Engineer: The target is Repressor of flagellae from Vibrio scophthalmi, possibly just one domain of it. The site mixes helix surface with loops: acidic side chains sit near basic ones, with small and greasy patches between them. An antibody has to satisfy the charges without losing its close fit. These are the sequences, with each chain numbered straight through from its first residue.

Target: MNLGENIKLKRELLGISRAELIDRSGVSTAQMSRIERGEQKNPNLETLVAIATALNTSIDEIVFGEESASSSYLGKVIESLPDGKKAFIKELVKLTVMSSSSEELDRNLKQ

Starting antibody, HC and LC: VH: QVQLVQSGSEVKKPGASVTVSCKASGYTFTDASMHWVRQAPGQGLEWIGWIAAKNGNTNYGQKFEDRVSMTRETSISTAYMELRSLRSDDTAVYYCLTRLWDGNELSEYWGQGTLVTVSS VL: DIQMTQSPSTLSASVGDRVTITCRASQTIKNHLAWYQQKPGKAPNILIYKASTLQNGVPARFSGGGSGTEFTLTISGLQPDDFATYYCQQTESLPYTFGQGTKVEIK

Predicted starting complex, target first:
Amino acid sequence: MNLGENIKLKRELLGISRAELIDRSGVSTAQMSRIERGEQKNPNLETLVAIATALNTSIDEIVFGEESASSSYLGKVIESLPDGKKAFIKELVKLTVMSSSSEELDRNLKQ
Amino acid sequence: QVQLVQSGSEVKKPGASVTVSCKASGYTFTDASMHWVRQAPGQGLEWIGWIAAKNGNTNYGQKFEDRVSMTRETSISTAYMELRSLRSDDTAVYYCLTRLWDGNELSEYWGQGTLVTVSS
Amino acid sequence: DIQMTQSPSTLSASVGDRVTITCRASQTIKNHLAWYQQKPGKAPNILIYKASTLQNGVPARFSGGGSGTEFTLTISGLQPDDFATYYCQQTESLPYTFGQGTKVEIK
């Protein structure tokens, strides 16, 4: 896990300065510096959510640096979110599953 | 529509403290930071610091670190800046401002400004 | 802290002129530079951010250029509404810092 490096890489790809990330996320300058330099490896969930939101990305991407192959790990991350955010994510997943099921049904009817 | 409304002008003596308020409307207050900037008469702009409305984290300019306190009351969408141990060179218009991002597109909103006059 | 230095401090110009204001940073700020316009008695208005991105509603006669440590604001075809004070601001690192300002006056 290379949290600080993943955060730095993502913000640089998006053209976001450290000051801009601090501003968008509400994470203090001191804490952001510690996280990016690898001096704080386990920030709390609120901090991780704030950073991911400010970068328009997922917690999974900043934690692992690429798409996770493990859906059970993603499920564990979602369960640690605040209840309101958890509920919102569950609705988005439900909508996506419904769309995929529709596509499979449509494909089967053509056969 | 986003609006930032600040408290009225103040006249203070050296050594006193002042608190300027900034009431926000038209956006989710906890989604953004509130920044404070001042401008002495006939002078340029000087960034004082910010407060993250969601969690109360602050960042102050080094010049102000020992004298400024920023707070907020999320239930009334209001940010506060206290400047202590006032000197005559603290006479300025004090502005609050917020920066809202839609992806990479910026919208920036300023309060109307609060004149603080420090005189003996 | 990153120091921002503007030149000139005051600029006299006529309607229709092309004017250029320079802003220099004490260290690289990449493209993290904003330009503001301020009229007397009013809060500043952002014109440009990320060195060259024009804020919505800002006339096309305004343009920004530069990167690293040297930046320019150019007004092509100065209008009566453009007589104001202009500030650059770096947004690379906290504390945010402003240039000392450039007053554009009617000749």
């Amino acid at each position: 896990m290379n949290l600080g490096e993943n955060i730095k890489l993502k913000r640089e790809l998006l053209g976001i300065s450290r000051a801009e990330l601090i501003d968008r996320s509400g994470v203090s300058t001191a804490q952001m510096s510690r996280i990016e330099r690898g001096e704080q490896k386990n920030p709390n969930l609120e901090t991780l959510v704030a950073i991911a939101t400010a970068l328009n990305t997922s917690i999974d991407e900043i934690v692992f640096g690429e798409e996770s192959a493990s859906s059970s790990y993603l499920g564990k991350v979602i369960e640690s979110l605040p209840d309101g955010k958890k509920a919102f994510i569950k609705e988005l997943v439900k909508l996506t599953v419904m769309s995929s099921s529709s596509e499979e049904l449509d494909r089967n009817l053509k056969q | 529509q986003v609006q930032l409304v600040q408290s009225g002008s103040e006249v203070k003596k050296p050594g006193a403290s002042v608190t300027v308020s900034c009431k926000a409307s038209g956006y989710t207050f906890t989604d953004a930071s509130m920044h404070w900037v001042r401008q002495a008469p006939g002078q340029g702009l000087e960034w004082i610091g910010w407060i993250a409305a969601k969690n109360g984290n602050t960042n102050y300019g080094q010049k102000f670190e020992d004298r400024v306190s920023m707070t907020r009351e999320t239930s009334i969408s209001t940010a506060y800046m206290e400047l202590r141990s006032l000197r005559s060179d603290d006479t300025a218009v004090y502005y609050c401002l917020t920066r809202l991002w839609d992806g990479n597109e910026l919208s920036e909103y300023w309060g109307q400004g609060t004149l603080v006059t420090v005189s003996s | 802290d990153i120091q921002m230095t503007q030149s000139p401090s005051t600029l006299s110009a006529s309607v229709g002129d092309r004017v250029t204001i320079t802003c220099r940073a004490s260290q690289t700020i990449k493209n993290h530079l904003a330009w503001y316009q301020q009229k007397p008695g009013k809060a500043p208005n952002i014109l440009i951010y990320k060195a060259s991105t024009l804020q919505n509603g800002v006339p096309a006669r305004f343009s920004g250029g530069g990167s690293g440590t040297e930046f320019t604001l150019t007004i092509s075809g100065l209008q009566p509404d453009d007589f104001a004070t202009y500030y650059c601001q770096q947004t690379e690192s906290l504390p945010y810092t402003f240039g000392q300002g450039t007053k554009v006056e009617i000749k």

Analyst: Everything here, the structures as well as the verdicts on binding, is computed; nothing has been measured. In the starting model, HC Ser33 and HC His35 hydrogen-bond to target Asp23, Ser33 through that residue's backbone. HC Trp50 lies against target Ile22 and Gly26. On the other side, LC Leu94 and LC Tyr96 pack on target Ala19, and LC Thr91 uses its own backbone to hydrogen-bond target Ser17.

Engineer: Round 1 is HC S33R / LC T91R. Good idea or bad idea for binding?

Analyst: Bad idea; predicted binding drops sharply, and the start remains the best design so far. Ser33 loses its place at the backbone of target Asp23, and Thr91 its link to target Ser17. The model can't settle on how either arginine sits. Both are much bulkier than what they replace, so crowding is a likely cause, but the pair can't say which one does the harm.

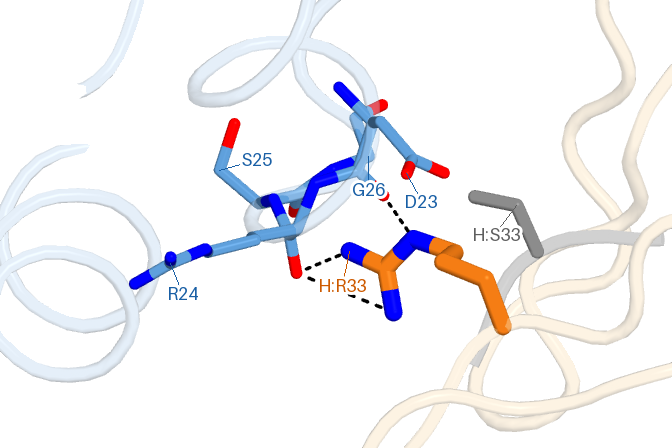
Close-up of HC S33R near target Asp23, Arg24, Ser25 and Gly26, with the old side chain gray, the new one orange and the target blue. These views use one predicted model apiece and draw its polar contacts as dashes; the description keeps to bonds found in a majority of the models.

Engineer: Round 2 is LC S93G / LC Y96V. How does it change binding?

Analyst: It is predicted to erode binding, so the start stays in front. Tyr96 packs on target Ala19 and hydrogen-bonds target Asp23; Val96 keeps no lasting contact with the target. Residue 93 only grazes Ala19 before and after. The lost aromatic ring and hydrogen bond at 96 probably matter, though the two substitutions aren't separated here.

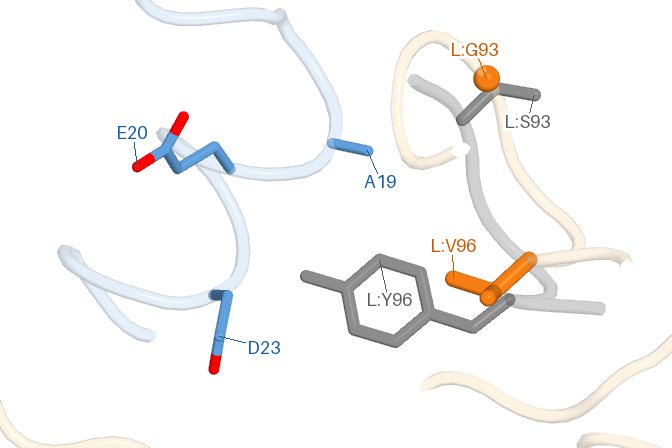
Close-up of LC Y96V and LC S93G, with target Ala19, Glu20 and Asp23 drawn.

Engineer: Suppose LC T91Y is present in round 3. Does the antibody become a poorer binder?

Analyst: Yes, a poorer one by prediction, and the start is still the best design so far. Tyr91 keeps the backbone hydrogen bond to target Ser17 and even adds packing on target Glu20. More contact doesn't help here. Perhaps the large ring fits badly where a small threonine was.

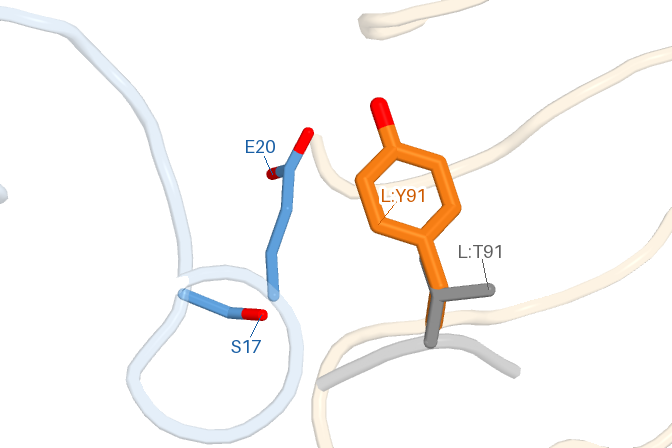
Close-up of LC T91Y beside target Ser17 and Glu20.

Engineer: Round 4 is HC S33E / HC N104Y. Stronger binder, weaker binder, or no change?

Analyst: Weaker binder, by a wide predicted margin; the start holds. Ser33's hydrogen bond to the backbone of target Asp23 is gone, and neither new side chain has a trustworthy placement. Asn104 had made only light contact with target Leu14, Ile16 and Arg24. A glutamate facing Asp23 would set two negative charges close together, a plausible part of the trouble, but Tyr104 may share the blame.

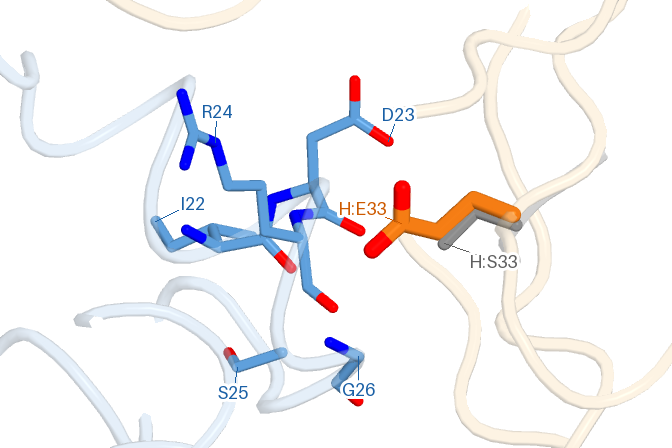
Close-up of HC S33E, the variant laid onto the earlier design's pose, with target Ile22, Asp23, Arg24, Ser25 and Gly26 drawn.

Engineer: Round 5 is LC Y96F. Good idea or bad idea?

Analyst: Good idea; affinity is predicted to rise, and Phe96 is carried forward. It gives up the hydrogen bond to target Asp23 but still packs on target Ala19. With round 2, this suggests the aromatic ring matters more at 96 than the hydroxyl. Elsewhere, the backbone of HC Gly103 now hydrogen-bonds target Asn56, while LC Leu94 loses its packing on Ala19.

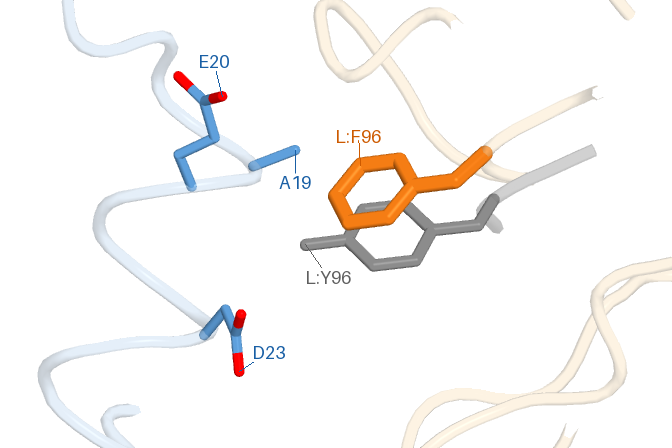
Close-up of LC Y96F, with target Ala19, Glu20 and Asp23 drawn.

Engineer: On top of Phe96, round 6 is HC G103D. What does it do to binding?

Analyst: It leaves predicted binding about as it is, so it isn't kept, and the round 5 design stays the best. Asp103 still hydrogen-bonds target Asn56, now through its side chain. Nearby, HC Asn104 gains packing on target Leu14 and hydrogen bonds to that residue's backbone and to target Arg24. The contacts don't explain why these additions bring no clear gain.

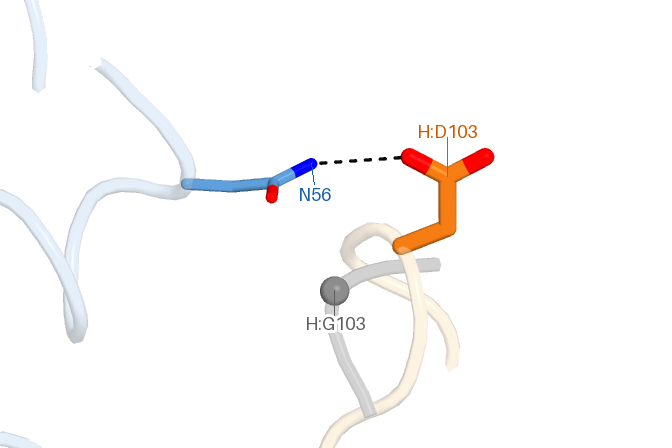
Close-up of HC G103D beside target Asn56.

Engineer: Round 7 is HC D31K / HC G103D, again on the round 5 design. Does this make a poorer binder?

Analyst: No, a better one by prediction, and both substitutions are carried forward. Asp103 and Asn104 make the same new contacts as in round 6, where G103D alone is roughly neutral. That points to Lys31, alone or together with Asp103, as the source of the gain. Yet residue 31 has no lasting target contact before or after, so the contacts leave its role unexplained.

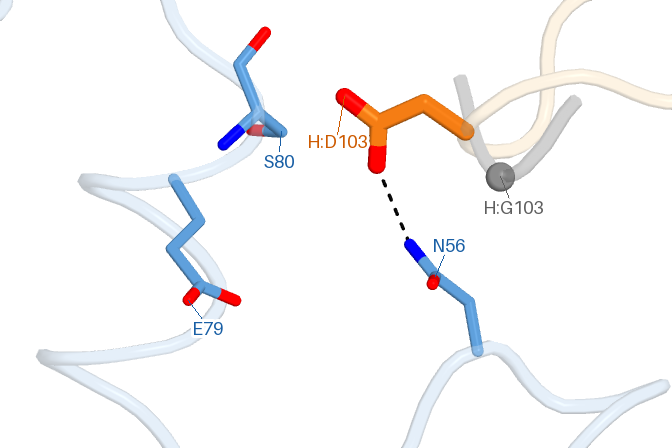
Close-up of HC G103D, the old binder laid onto the new pose, with target Asn56, Glu79 and Ser80 drawn.

Engineer: Round 8 is HC S33T. Which bin: stronger, weaker, or no change?

Analyst: Weaker binder, by prediction; the round 7 design stays the best so far. Thr33 keeps both of serine's hydrogen bonds, to the side chain and to the backbone of target Asp23, and packs on that residue as well. HC Ala52 also gains packing on target Gly26. Since the polar contacts survive, the extra methyl group may simply be too much in a tight spot.

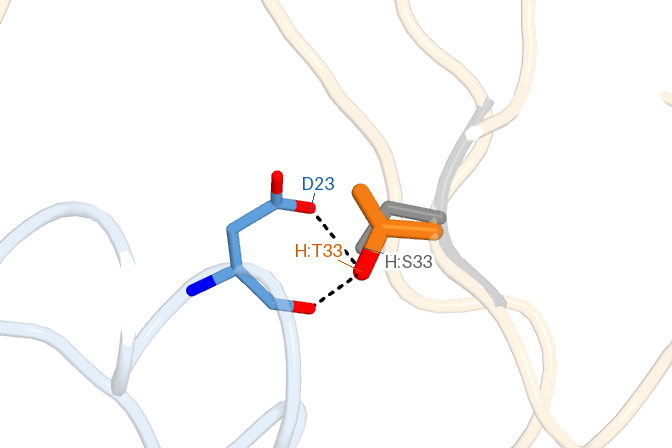
Close-up of HC S33T beside target Asp23.

Engineer: Round 9 is HC R99F. Good idea or bad idea?

Analyst: Bad idea; predicted binding falls steeply, and the round 7 design stands. Residue 99 only brushes target Asp23 either way, but its surroundings shift. HC Ser33 loses its hydrogen bond to the Asp23 side chain, Asp103 its bond to target Asn56, and Asn104 its bond to the backbone of target Leu14. HC Trp50 gains a hydrogen bond to Asp23 and packing on target Gly26, where HC Ala52 packs too. Losing a positive charge near Asp23 may be part of the cost.

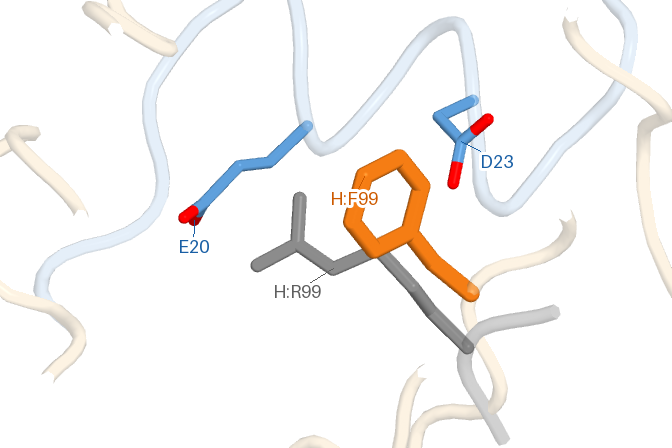
Close-up of HC R99F, with target Glu20 and Asp23 drawn.

Engineer: Round 10 is LC E92D. How does it change binding?

Analyst: Predicted binding stays about the same, and the round 7 design is kept. Both side chains touch target Ser17 and Ala19 only lightly. Aspartate has the same charge and is only slightly shorter, which fits the small effect.

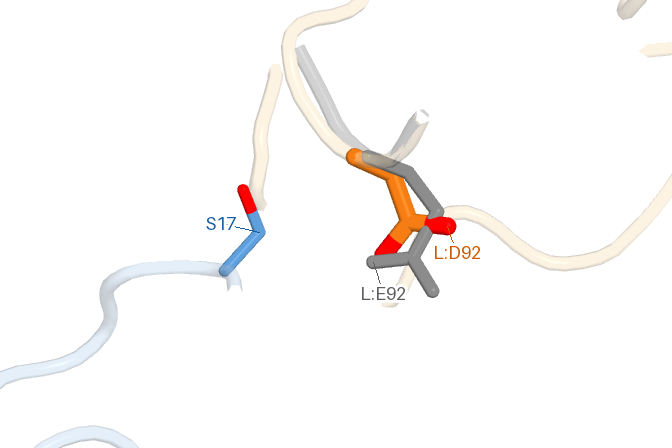
Close-up of LC E92D beside target Ser17.

Engineer: Suppose HC W50R is present in round 11. A poorer binder?

Analyst: No, a better one by prediction, and Arg50 is carried forward. Trp50 packs on target Ile22 and Asp23. Arg50 gives up Ile22, still packs on Asp23 and forms a salt bridge with it. Pairing opposite charges is the likely benefit. On the light chain, Leu94 now packs on target Ala19 and Ile22, and Phe96 on Asp23.

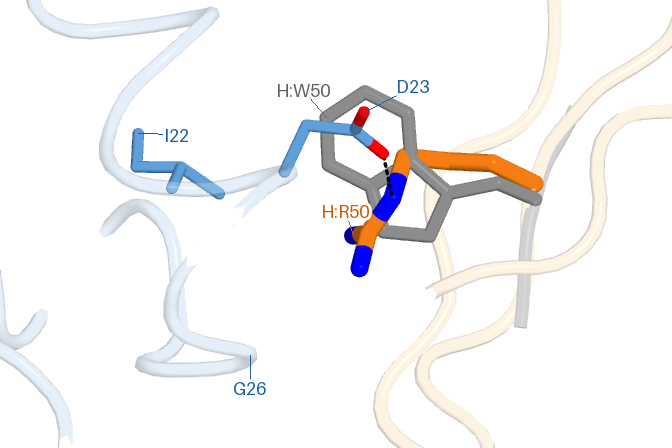
Close-up of HC W50R, the old binder laid onto the new pose, with target Ile22, Asp23 and Gly26 drawn.

Engineer: Round 12 is LC H32N / LC S93V, now with Arg50 in place. Stronger, weaker, or no change?

Analyst: No real change is predicted, so the round 11 design stays the best. His32 packs on target Ile16 and Ser17, while Asn32 makes only passing contact. Residue 93 still just grazes target Ala19. LC Lys50 trades a hydrogen bond at the backbone of target Leu14 for one at Gly15, plus a salt bridge with target Glu20. LC Thr91 loses its hydrogen bond and packing on Glu20. The gains and losses may roughly cancel.

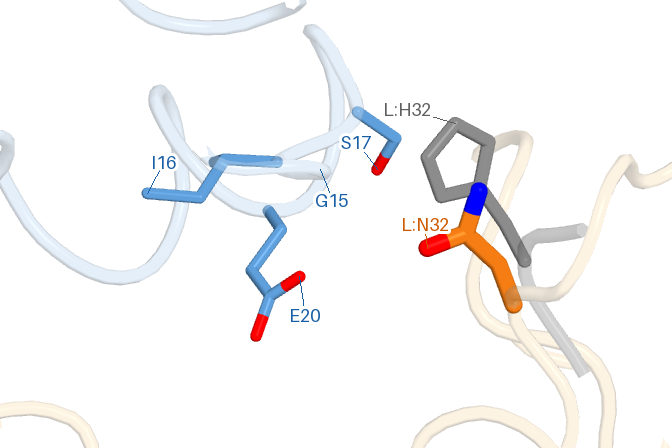
Close-up of LC H32N, with target Gly15, Ile16, Ser17 and Glu20 drawn.

Engineer: Round 13 is HC S33R / LC K50R. Good idea or bad idea?

Analyst: Bad idea; a large predicted drop, and the round 11 design remains. Ser33's two hydrogen bonds to target Asp23 disappear, as does Lys50's bond to the backbone of target Leu14. Neither arginine has a dependable position in the model. Bulk at HC 33 is again a plausible problem, but the effect of K50R can't be read separately.

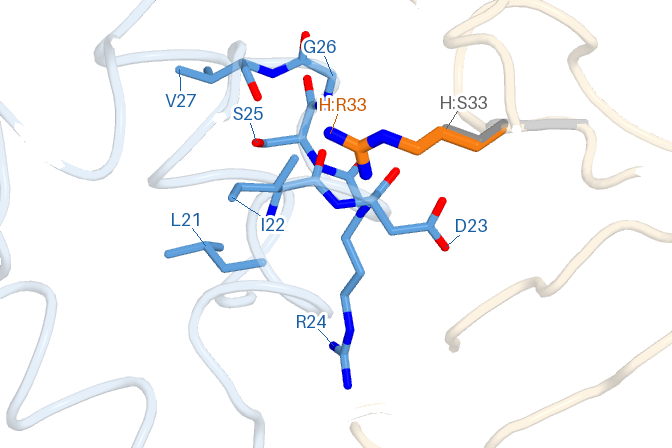
Close-up of HC S33R, the variant laid onto the earlier design's pose, with target residues Leu21 through Val27 drawn.

Engineer: Round 14 is LC L94I. What does it do to binding?

Analyst: It leaves predicted binding about level, and the round 11 design is kept. Leu94 packs on target Ala19 and Ile22; Ile94 keeps only Ala19. The two side chains are alike in size and greasiness, which may be why so little changes.

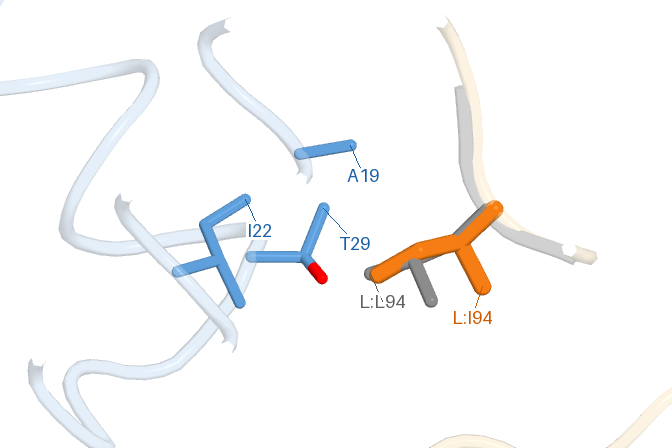
Close-up of LC L94I, with target Ala19, Ile22 and Thr29 drawn.

Engineer: Round 15 is HC D102S. Does the antibody become a poorer binder?

Analyst: No, about as good as before by prediction, so the round 11 design is still in front. Neither Asp102 nor Ser102 holds a steady contact with the target, which fits the flat result.

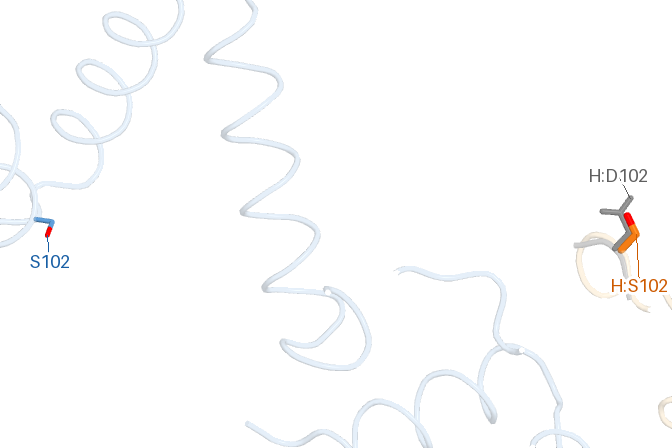
Close-up of HC D102S, with target Ser102 drawn.

Engineer: Which design finishes on top, then?

Analyst: The round 11 design, carrying LC Y96F and HC D31K / G103D / W50R. It is predicted to bind far better than the start, and its modelled interface is confident.

Final antibody, HC and LC: VH: QVQLVQSGSEVKKPGASVTVSCKASGYTFTKASMHWVRQAPGQGLEWIGRIAAKNGNTNYGQKFEDRVSMTRETSISTAYMELRSLRSDDTAVYYCLTRLWDDNELSEYWGQGTLVTVSS VL: DIQMTQSPSTLSASVGDRVTITCRASQTIKNHLAWYQQKPGKAPNILIYKASTLQNGVPARFSGGGSGTEFTLTISGLQPDDFATYYCQQTESLPFTFGQGTKVEIK

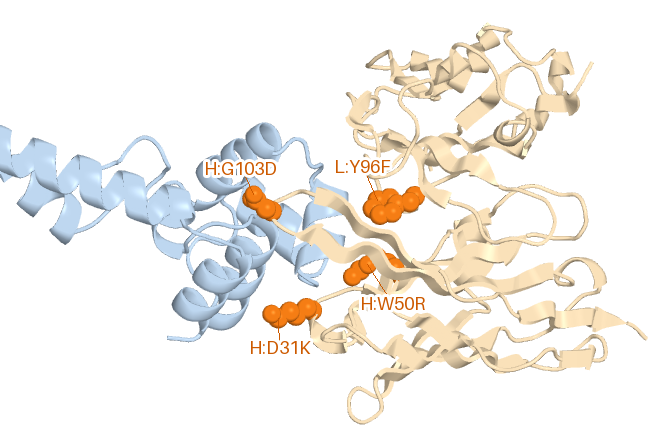
The whole final complex, target pale blue and antibody pale orange, with the side chains that differ from the start as orange spheres.

Engineer: What does this target want from a binder?

Analyst: The predictions favor building around target Asp23. HC 33 needs a small polar side chain: serine outranks threonine, and the rounds with arginine or glutamate there do far worse, though always alongside another substitution. HC 50 favors a positive charge to pair with Asp23, and HC Arg99 is best left alone, at least where phenylalanine is the alternative. HC His35 also hydrogen-bonds Asp23 but is untested.

LC 96 favors an aromatic ring against target Ala19, with no need for a hydroxyl. LC 94 accepts leucine or isoleucine. LC 91 favors threonine over tyrosine, even though tyrosine makes more contact. HC Asn57 and Asn59 hydrogen-bond the backbone of target Gly26 and target Thr29; neither is varied, so keeping them is the cautious choice.

HC Asp103 is roughly neutral alone and favorable with Lys31, for reasons the contacts don't show. Above all, avoid bulk at HC 33, and don't assume that an added contact will improve predicted binding.